Shaping a Minibinder for a DUF1993 Protein

How does a small protein grip a surface where flat, alanine-rich helix is interrupted by long charged side chains and bordered by a loop? It has to cover nonpolar patches while keeping nearby charges paired or exposed to water. Our target is a DUF1993 domain-containing protein from Pseudomonadota, possibly one domain of it. All structures and binding effects here are model predictions, and none is an experimental finding.

The target sequence: MAFTIYDASIPMMVRMLQNLSSILDKAAAHAAAKGIQPATMIESSLAPDMFNLARQVQSAADAAKAGAARLSGEVPPSHADTETTFDELKGRIAKVIAYVESFTPEQINAGGERSITIPARGEPHVFKNGGDYLTQFLIPNFFFHVTTAYGLVRQQGVEIGKMTYLTGV

The starting binder, 87 residues long: NAFFSPEARRNLRNLRRLLRRAEEALRMSPHLSPAQLAEGLRQIREAFESAVRRGGTDEATRDAKGSIRRVLAAAMSAGADSSSDDD

Backbone model:
Amino acid sequence: MAFTIYDASIPMMVRMLQNLSSILDKAAAHAAAKGIQPATMIESSLAPDMFNLARQVQSAADAAKAGAARLSGEVPPSHADTETTFDELKGRIAKVIAYVESFTPEQINAGGERSITIPARGEPHVFKNGGDYLTQFLIPNFFFHVTTAYGLVRQQGVEIGKMTYLTGV
Amino acid sequence: NAFFSPEARRNLRNLRRLLRRAEEALRMSPHLSPAQLAEGLRQIREAFESAVRRGGTDEATRDAKGSIRRVLAAAMSAGADSSSDDD
């Protein structure tokens, strides 16, 4: 049984999004225990020109959503960036998990031979096939946002570590 | 259940898991009115029941997954108001 585009994408992103939801639970519990306003944590960023925690979570979820849609040959649905609470961010994650899990492995694997175009400033960027899209853009981009979200939560003093990132506990 | 092949039982078990996730996701969608939520829940439940009536075949469950996906996409878009949501 060959390792497929599906095997390298959907189950992995779902697990990491579930772990991210667990990280948000721990962040919310920390804020409550310390009397920290959730907005202080949610609006934090590593630098003025970097996305805050809300945008990192939204971007990770959108990467998974767009990845599943593009690999399957569908147009990603819009998903407005309106969340301002931990519960709302978890709801966004839940919707994306259900959305990406609604594609069959065959639908995702069909993307391996398809040219994939993503929007970019100026000219659209074209990947010759789904494998190049997956390895050069989707995976690095998805993990950039999940890892940055983890780092922001950790920087705020929440008691999480690499095991939380890898397993959700 | 006893009347389904092992493959059909697996398909329906997987589809039921997706149904539960989709129901939870819809309930966590604050931009849906109560009427929109009720209709979304009705549609995804009907998609599941249709797959059961069709014997849990690969085609029936694929079609049900497509229906559930469309309801979820609509729920995502219901909150949209000119924002960009690409990567």

The binder meets the target through its first and third helices, the loop after the first helix, and an acidic tail. Each round alters the working design, the best so far, and is judged against it. Substitutions always refer to the binder.

We begin with His31→Asn + Ala73→Phe. The histidine hydrogen-bonds to target Thr82, and the alanine rests against target Pro77. The pair is predicted to diminish binding. Asn31 finds no lasting partner, and although Phe73 lies against target Pro76 and Pro77, binder Met76 loses target Val96. Either the missing hydrogen bond or the bulky ring could be responsible.

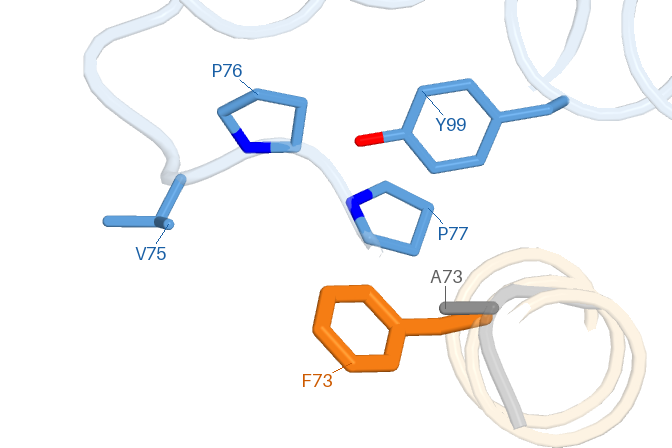
Ala73→Phe near target Val75, Pro76, Pro77 and Tyr99, with the old side chain gray, the new one orange and target residues blue. These views use one predicted model apiece and draw its polar contacts as dashes; a bond that most other predictions lack is treated as absent in the text.

Next comes Leu18→Ile + Leu72→Ala. Leu18 covers target Ala98, Glu101 and Ser102, while Leu72 meets the same alanine from the third helix. The modelled interface deteriorates sharply, and the binder has no reliable placement. Reshaping one leucine while shortening the other may undo their shared fit around target Ala98.

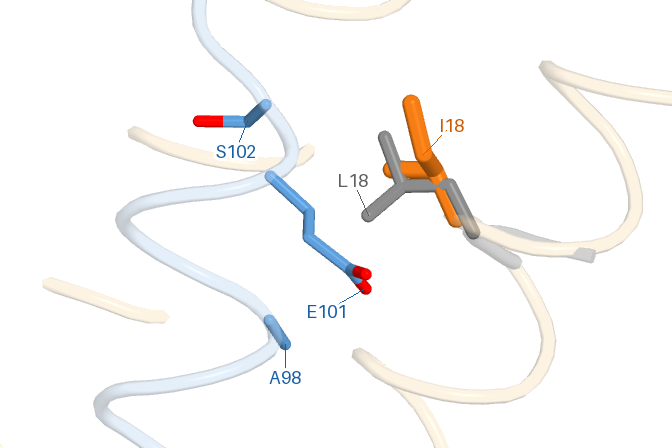
Leu18→Ile, overlaid on the earlier pose, with target Ala98, Glu101 and Ser102.

Round three tries Ser29→Met + Ala73→Val. The serine hydrogen-bonds to target Lys95, and the alanine again starts against target Pro77. Affinity is expected to be greatly reduced. Met29 leans on the lysine without that bond, and Val73 touches target Pro77 and Tyr99. Meanwhile binder Ala25, Met28 and Met76 lose target Ala94, Lys90 and Lys95, respectively. The added bulk at either position may shift the helices.

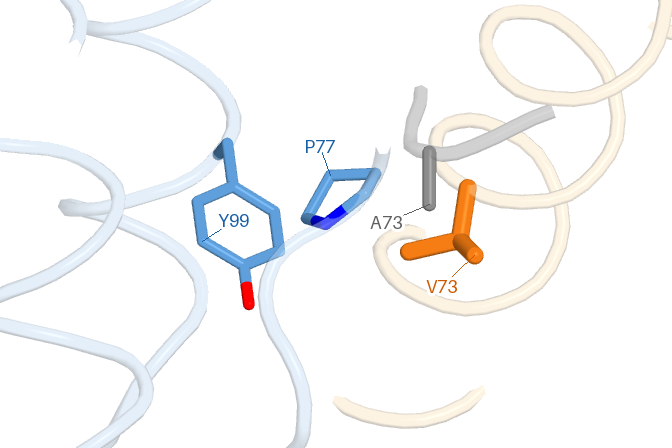
Ala73→Val beside target Pro77 and Tyr99.

With Leu18→Phe + Asp85→Glu, we change the leucine over target Ala98, Glu101 and Ser102, along with a tail residue that forms a salt bridge with target Lys65 and hydrogen-bonds to the backbone of target Ser78 and His79. This is predicted to diminish binding severely, leaving no trustworthy pose. The ring may be too large for the leucine's place, though this pair cannot establish that.

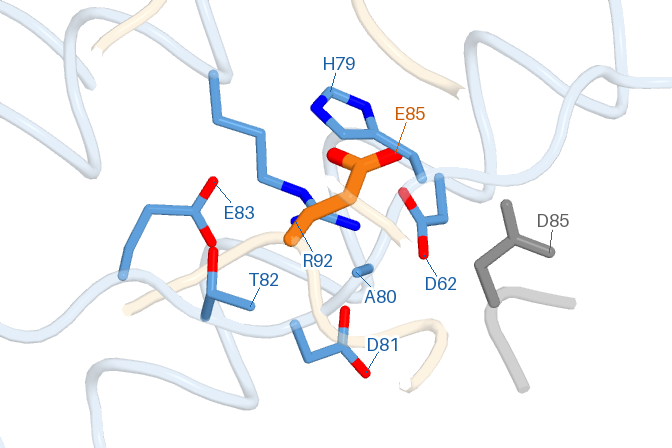
Asp85→Glu, overlaid on the earlier pose, near target Asp62, His79, Thr82 and Arg92.

Pro30→His alters a loop residue with no persistent target contact. The modelled interface improves, and this becomes the working design. His30 only grazes target Asp87 and Glu88. A polar ring may suit that acidic patch, or removing proline may relax the loop, but such faint contacts explain little.

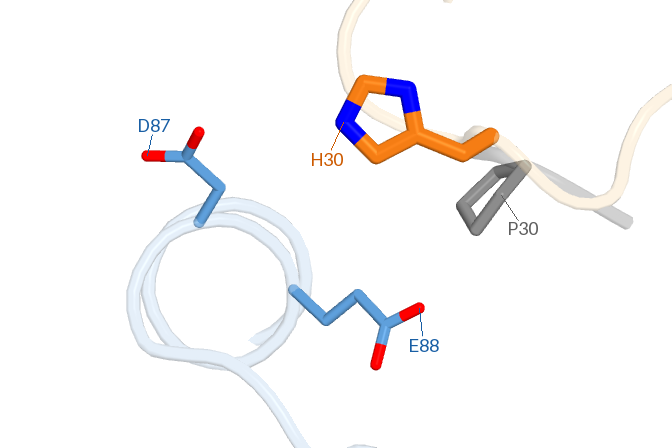
Pro30→His with target Asp87 and Glu88.

Round six is Arg21→Tyr. The arginine lies along target Ile97 and Glu101 and forms a salt bridge with the glutamate. The substitution is expected to reduce affinity substantially. Tyr21 contacts target Ile97 and Ala98, and the binder's Ala80 now meets the target's Ala80, but the salt bridge is gone. Arginine offers both a greasy stem and a positive tip, and tyrosine apparently replaces only the first.

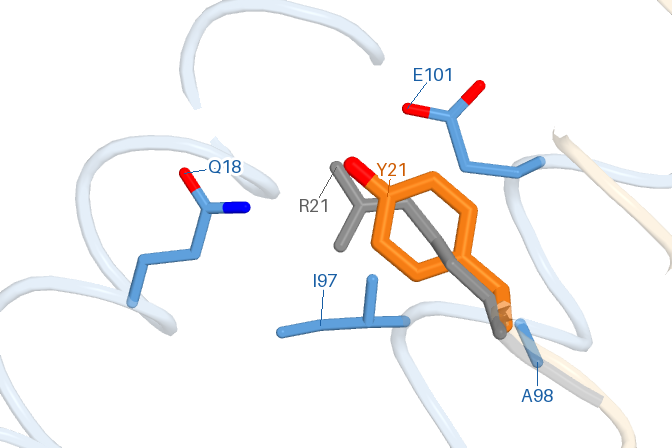
Arg21→Tyr among target Gln18, Ile97, Ala98 and Glu101.

One turn along the helix, Ala25→Met replaces a methyl group nestled against target Ala94 and Lys95. Here the modelled interface deteriorates badly, with no dependable binding arrangement. The helices probably approach too closely to admit a long side chain.

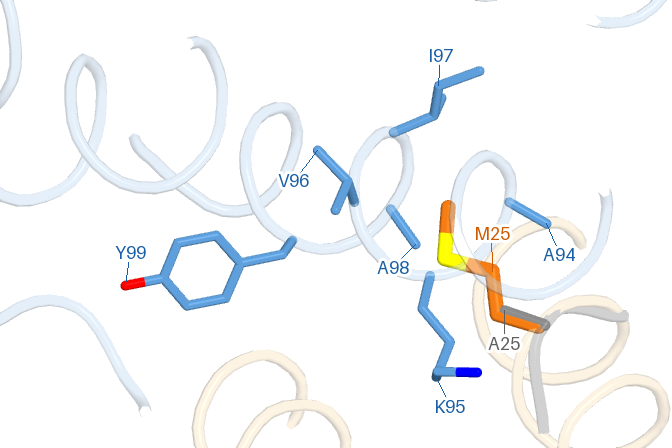
Ala25→Met, overlaid on the earlier pose, against target Ala94, Lys95 and Ala98.

Ala22→Gly removes a methyl group that just brushes target Ala98. Binding is predicted to diminish. Glycine keeps the same marginal contact, so the likelier cause lies within the binder: a flexible glycine tends to destabilize a helix.

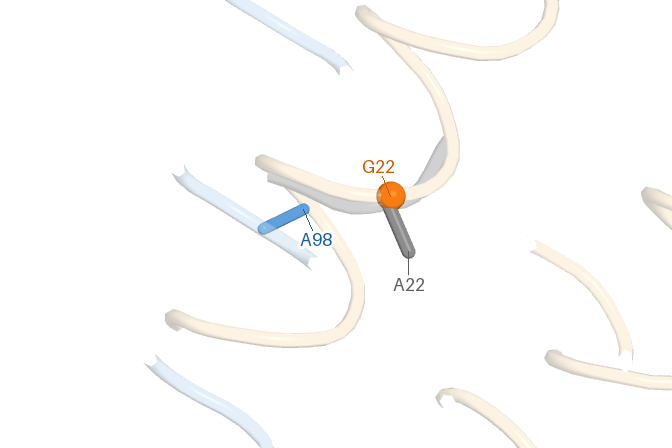
Ala22→Gly opposite target Ala98.

We turn to Ala75→Trp + Met76→Ile. The alanine skims target Lys95, whereas the methionine reaches among target Lys65, Pro77, His79, Lys95, Val96 and Tyr99. Together they are expected to reduce affinity drastically, and no credible pose emerges. Branched isoleucine may fail to follow methionine into this pocket, and tryptophan may crowd its entrance.

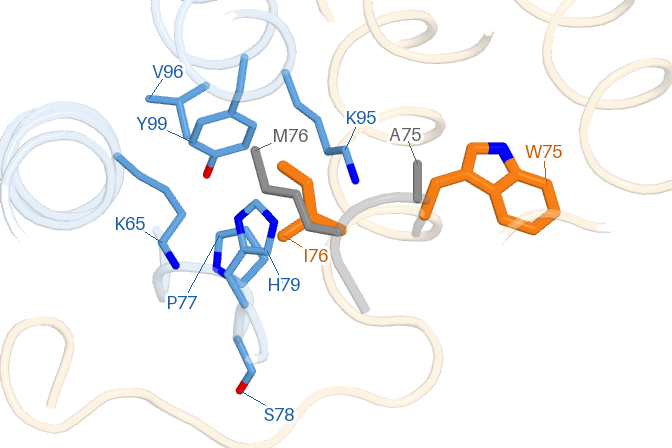
Ala75→Trp + Met76→Ile with target Lys65, Pro77, His79, Lys95, Val96 and Tyr99.

In round ten, Lys65→Val changes the binder lysine resting on target Ser102. A large deterioration of the modelled interface follows. Valine still touches the serine, but binder Leu18 loses target Ala98 and Glu101, and binder Arg21 shifts its packing from Glu101 to Ala98. Fresh contacts from binder His30 and Ala80 do not compensate. Valine, branched and less comfortable in a helix, may disturb how the two helices sit together.

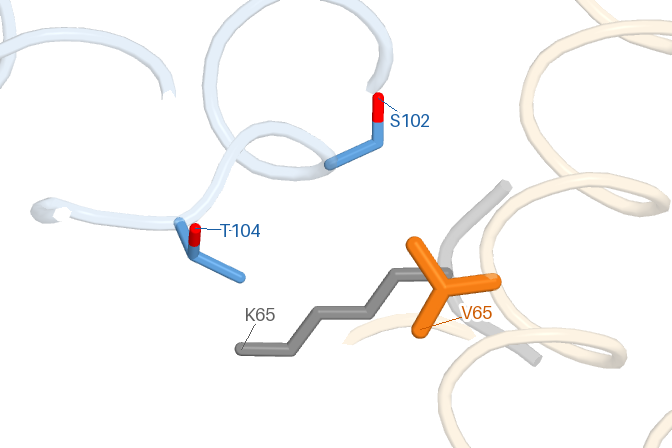
Lys65→Val near target Ser102 and Thr104.

Leu18→Thr + Leu72→Trp returns to the leucines flanking target Ala98. The combination is predicted to diminish binding greatly, and the binder's position becomes uncertain. Threonine offers less nonpolar surface, while tryptophan demands much more room. Leucine seems well matched to both places, although neither has been changed alone.

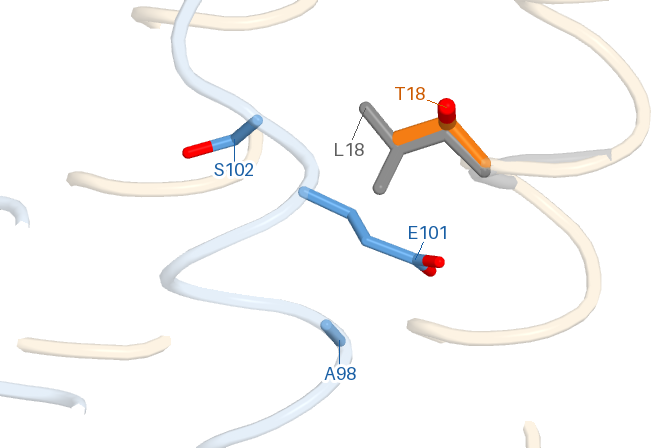
Leu18→Thr, overlaid on the earlier pose, beside target Ala98, Glu101 and Ser102.

Now consider Ser67→Ala + Ser77→Glu. Ser67 has no stable target contact, and Ser77 hydrogen-bonds to target Ser78 in the working design. The pair is expected to enhance affinity, and both substitutions are carried forward. Ala67 stays clear of the target, while Glu77 lies across target Pro77 and Ser78. The longer side chain may cover this loop better, and both new residues favor helix more than serine does, so the credit cannot be divided.

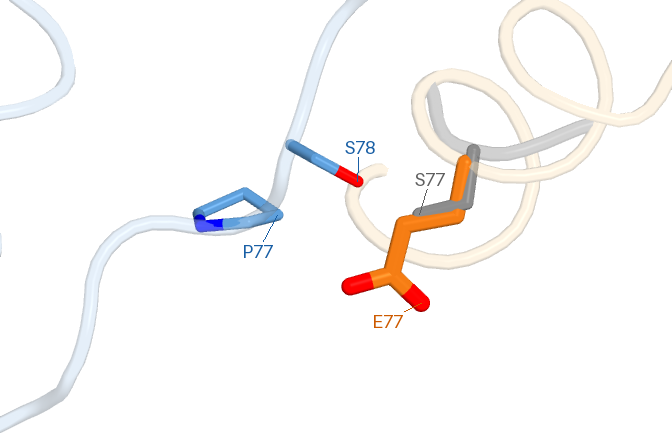
Ser77→Glu alongside target Pro77 and Ser78.

Round thirteen combines His31→Asp + Asp85→Glu. His31 still hydrogen-bonds to target Thr82, but Asp85 by now has no consistent partner. These changes are predicted to boost binding, and both join the working design. Asp31 forms a salt bridge with target Lys95, and binder Ser29 settles against that lysine. Binder His30 takes over the bond to target Thr82 and also contacts Glu83. Glu85 merely skirts target Asp62, Ala66 and Arg70. The loop is the more plausible source of the gain, since it adds a charge pair while keeping the threonine engaged, which the Asn31 variant did not achieve. That remains an inference from paired substitutions.

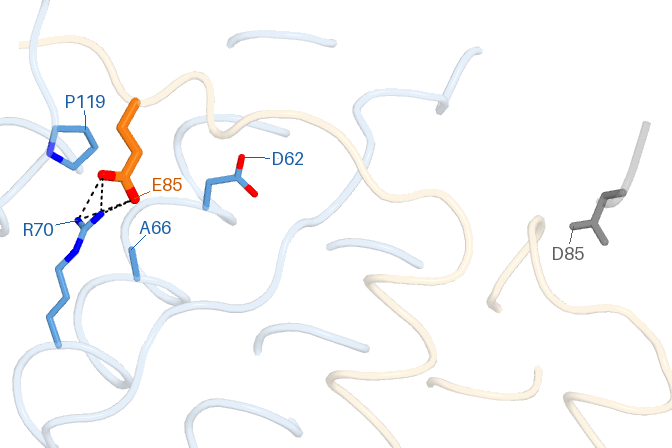
Asp85→Glu, with the old binder overlaid on the new pose, near target Asp62, Ala66, Arg70 and Pro119.

Met28→Gly + Asp81→Gly strips away two side chains. The methionine covers target Lys90 and Gly91, and the aspartate lightly touches target Ser78, His79 and Ala80. Predicted binding is essentially unchanged, so the working design stays. Gly28 only just reaches target Gly91, Gly81 has no lasting contact, and binder Leu72 and Glu77 lose target Tyr99 and Ser78, respectively. These contacts may be dispensable, or the two substitutions may offset each other.

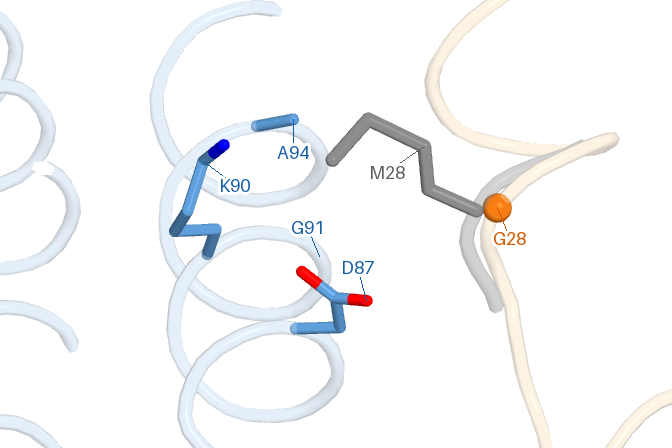
Met28→Gly near target Asp87, Lys90, Gly91 and Ala94.

Then we try Ala22→Ile + Glu77→His. The alanine is at the fringe of target Ala98, and the glutamate spans target Pro77 and Ser78. Expected affinity is steeply reduced. Ile22 still scarcely meets the target, while His77 hydrogen-bonds to target Ser78 and binder Asp31 to target Thr82. However, binder Arg21 no longer lies against target Ile97 and Glu101, and binder Ser29 leaves target Lys95. Isoleucine may displace the first helix, though the histidine could also contribute.

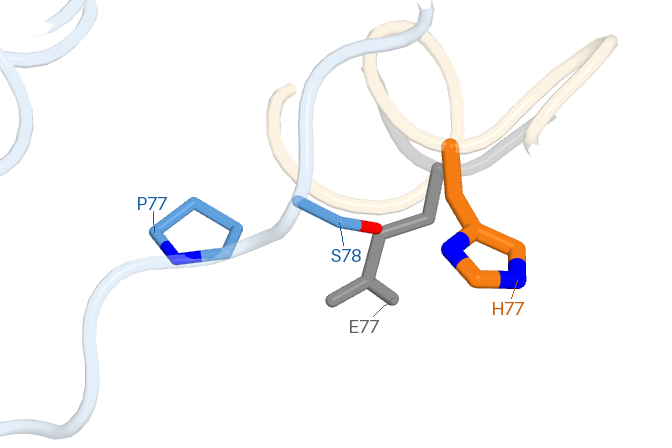
Glu77→His with target Pro77 and Ser78.

The best design overall comes from round thirteen and carries Pro30→His + His31→Asp + Ser67→Ala + Ser77→Glu + Asp85→Glu. Its interface is modelled with confidence, and it is predicted to bind far better than the starting design.

Its sequence: NAFFSPEARRNLRNLRRLLRRAEEALRMSHDLSPAQLAEGLRQIREAFESAVRRGGTDEATRDAKGAIRRVLAAAMEAGADSSSEDD

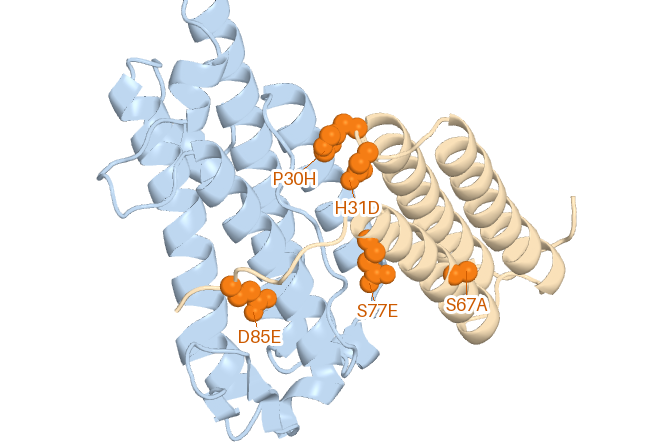
The whole final complex, with the target pale blue, the binder pale orange and side chains that differ from the start as orange spheres.

So what does this target want? The predictions favor a close fit along its helix from Ala94 to Ser102: binder leucines at 18 and 72, a small alanine at 25, and Arg21 paired with target Glu101. Flexible binder Met76 fills the pocket between that helix and the target's Pro77 loop. Binder Arg69, never varied, pairs with target Glu74 and hydrogen-bonds to target Ser102.

At the edges, the predictions favor binder His30 beside target Thr82, an aspartate at 31 facing target Lys95, and a glutamate at 77 over the target loop. Binder Met28 appears less critical, and the tail ends up with no firm hold. Keep alanine at binder positions 22 and 73 and lysine at 65. Avoid bulk where the helices meet, glycine or branched side chains in the middle of the contacting helices, and the loss of the positive charge facing target Glu101.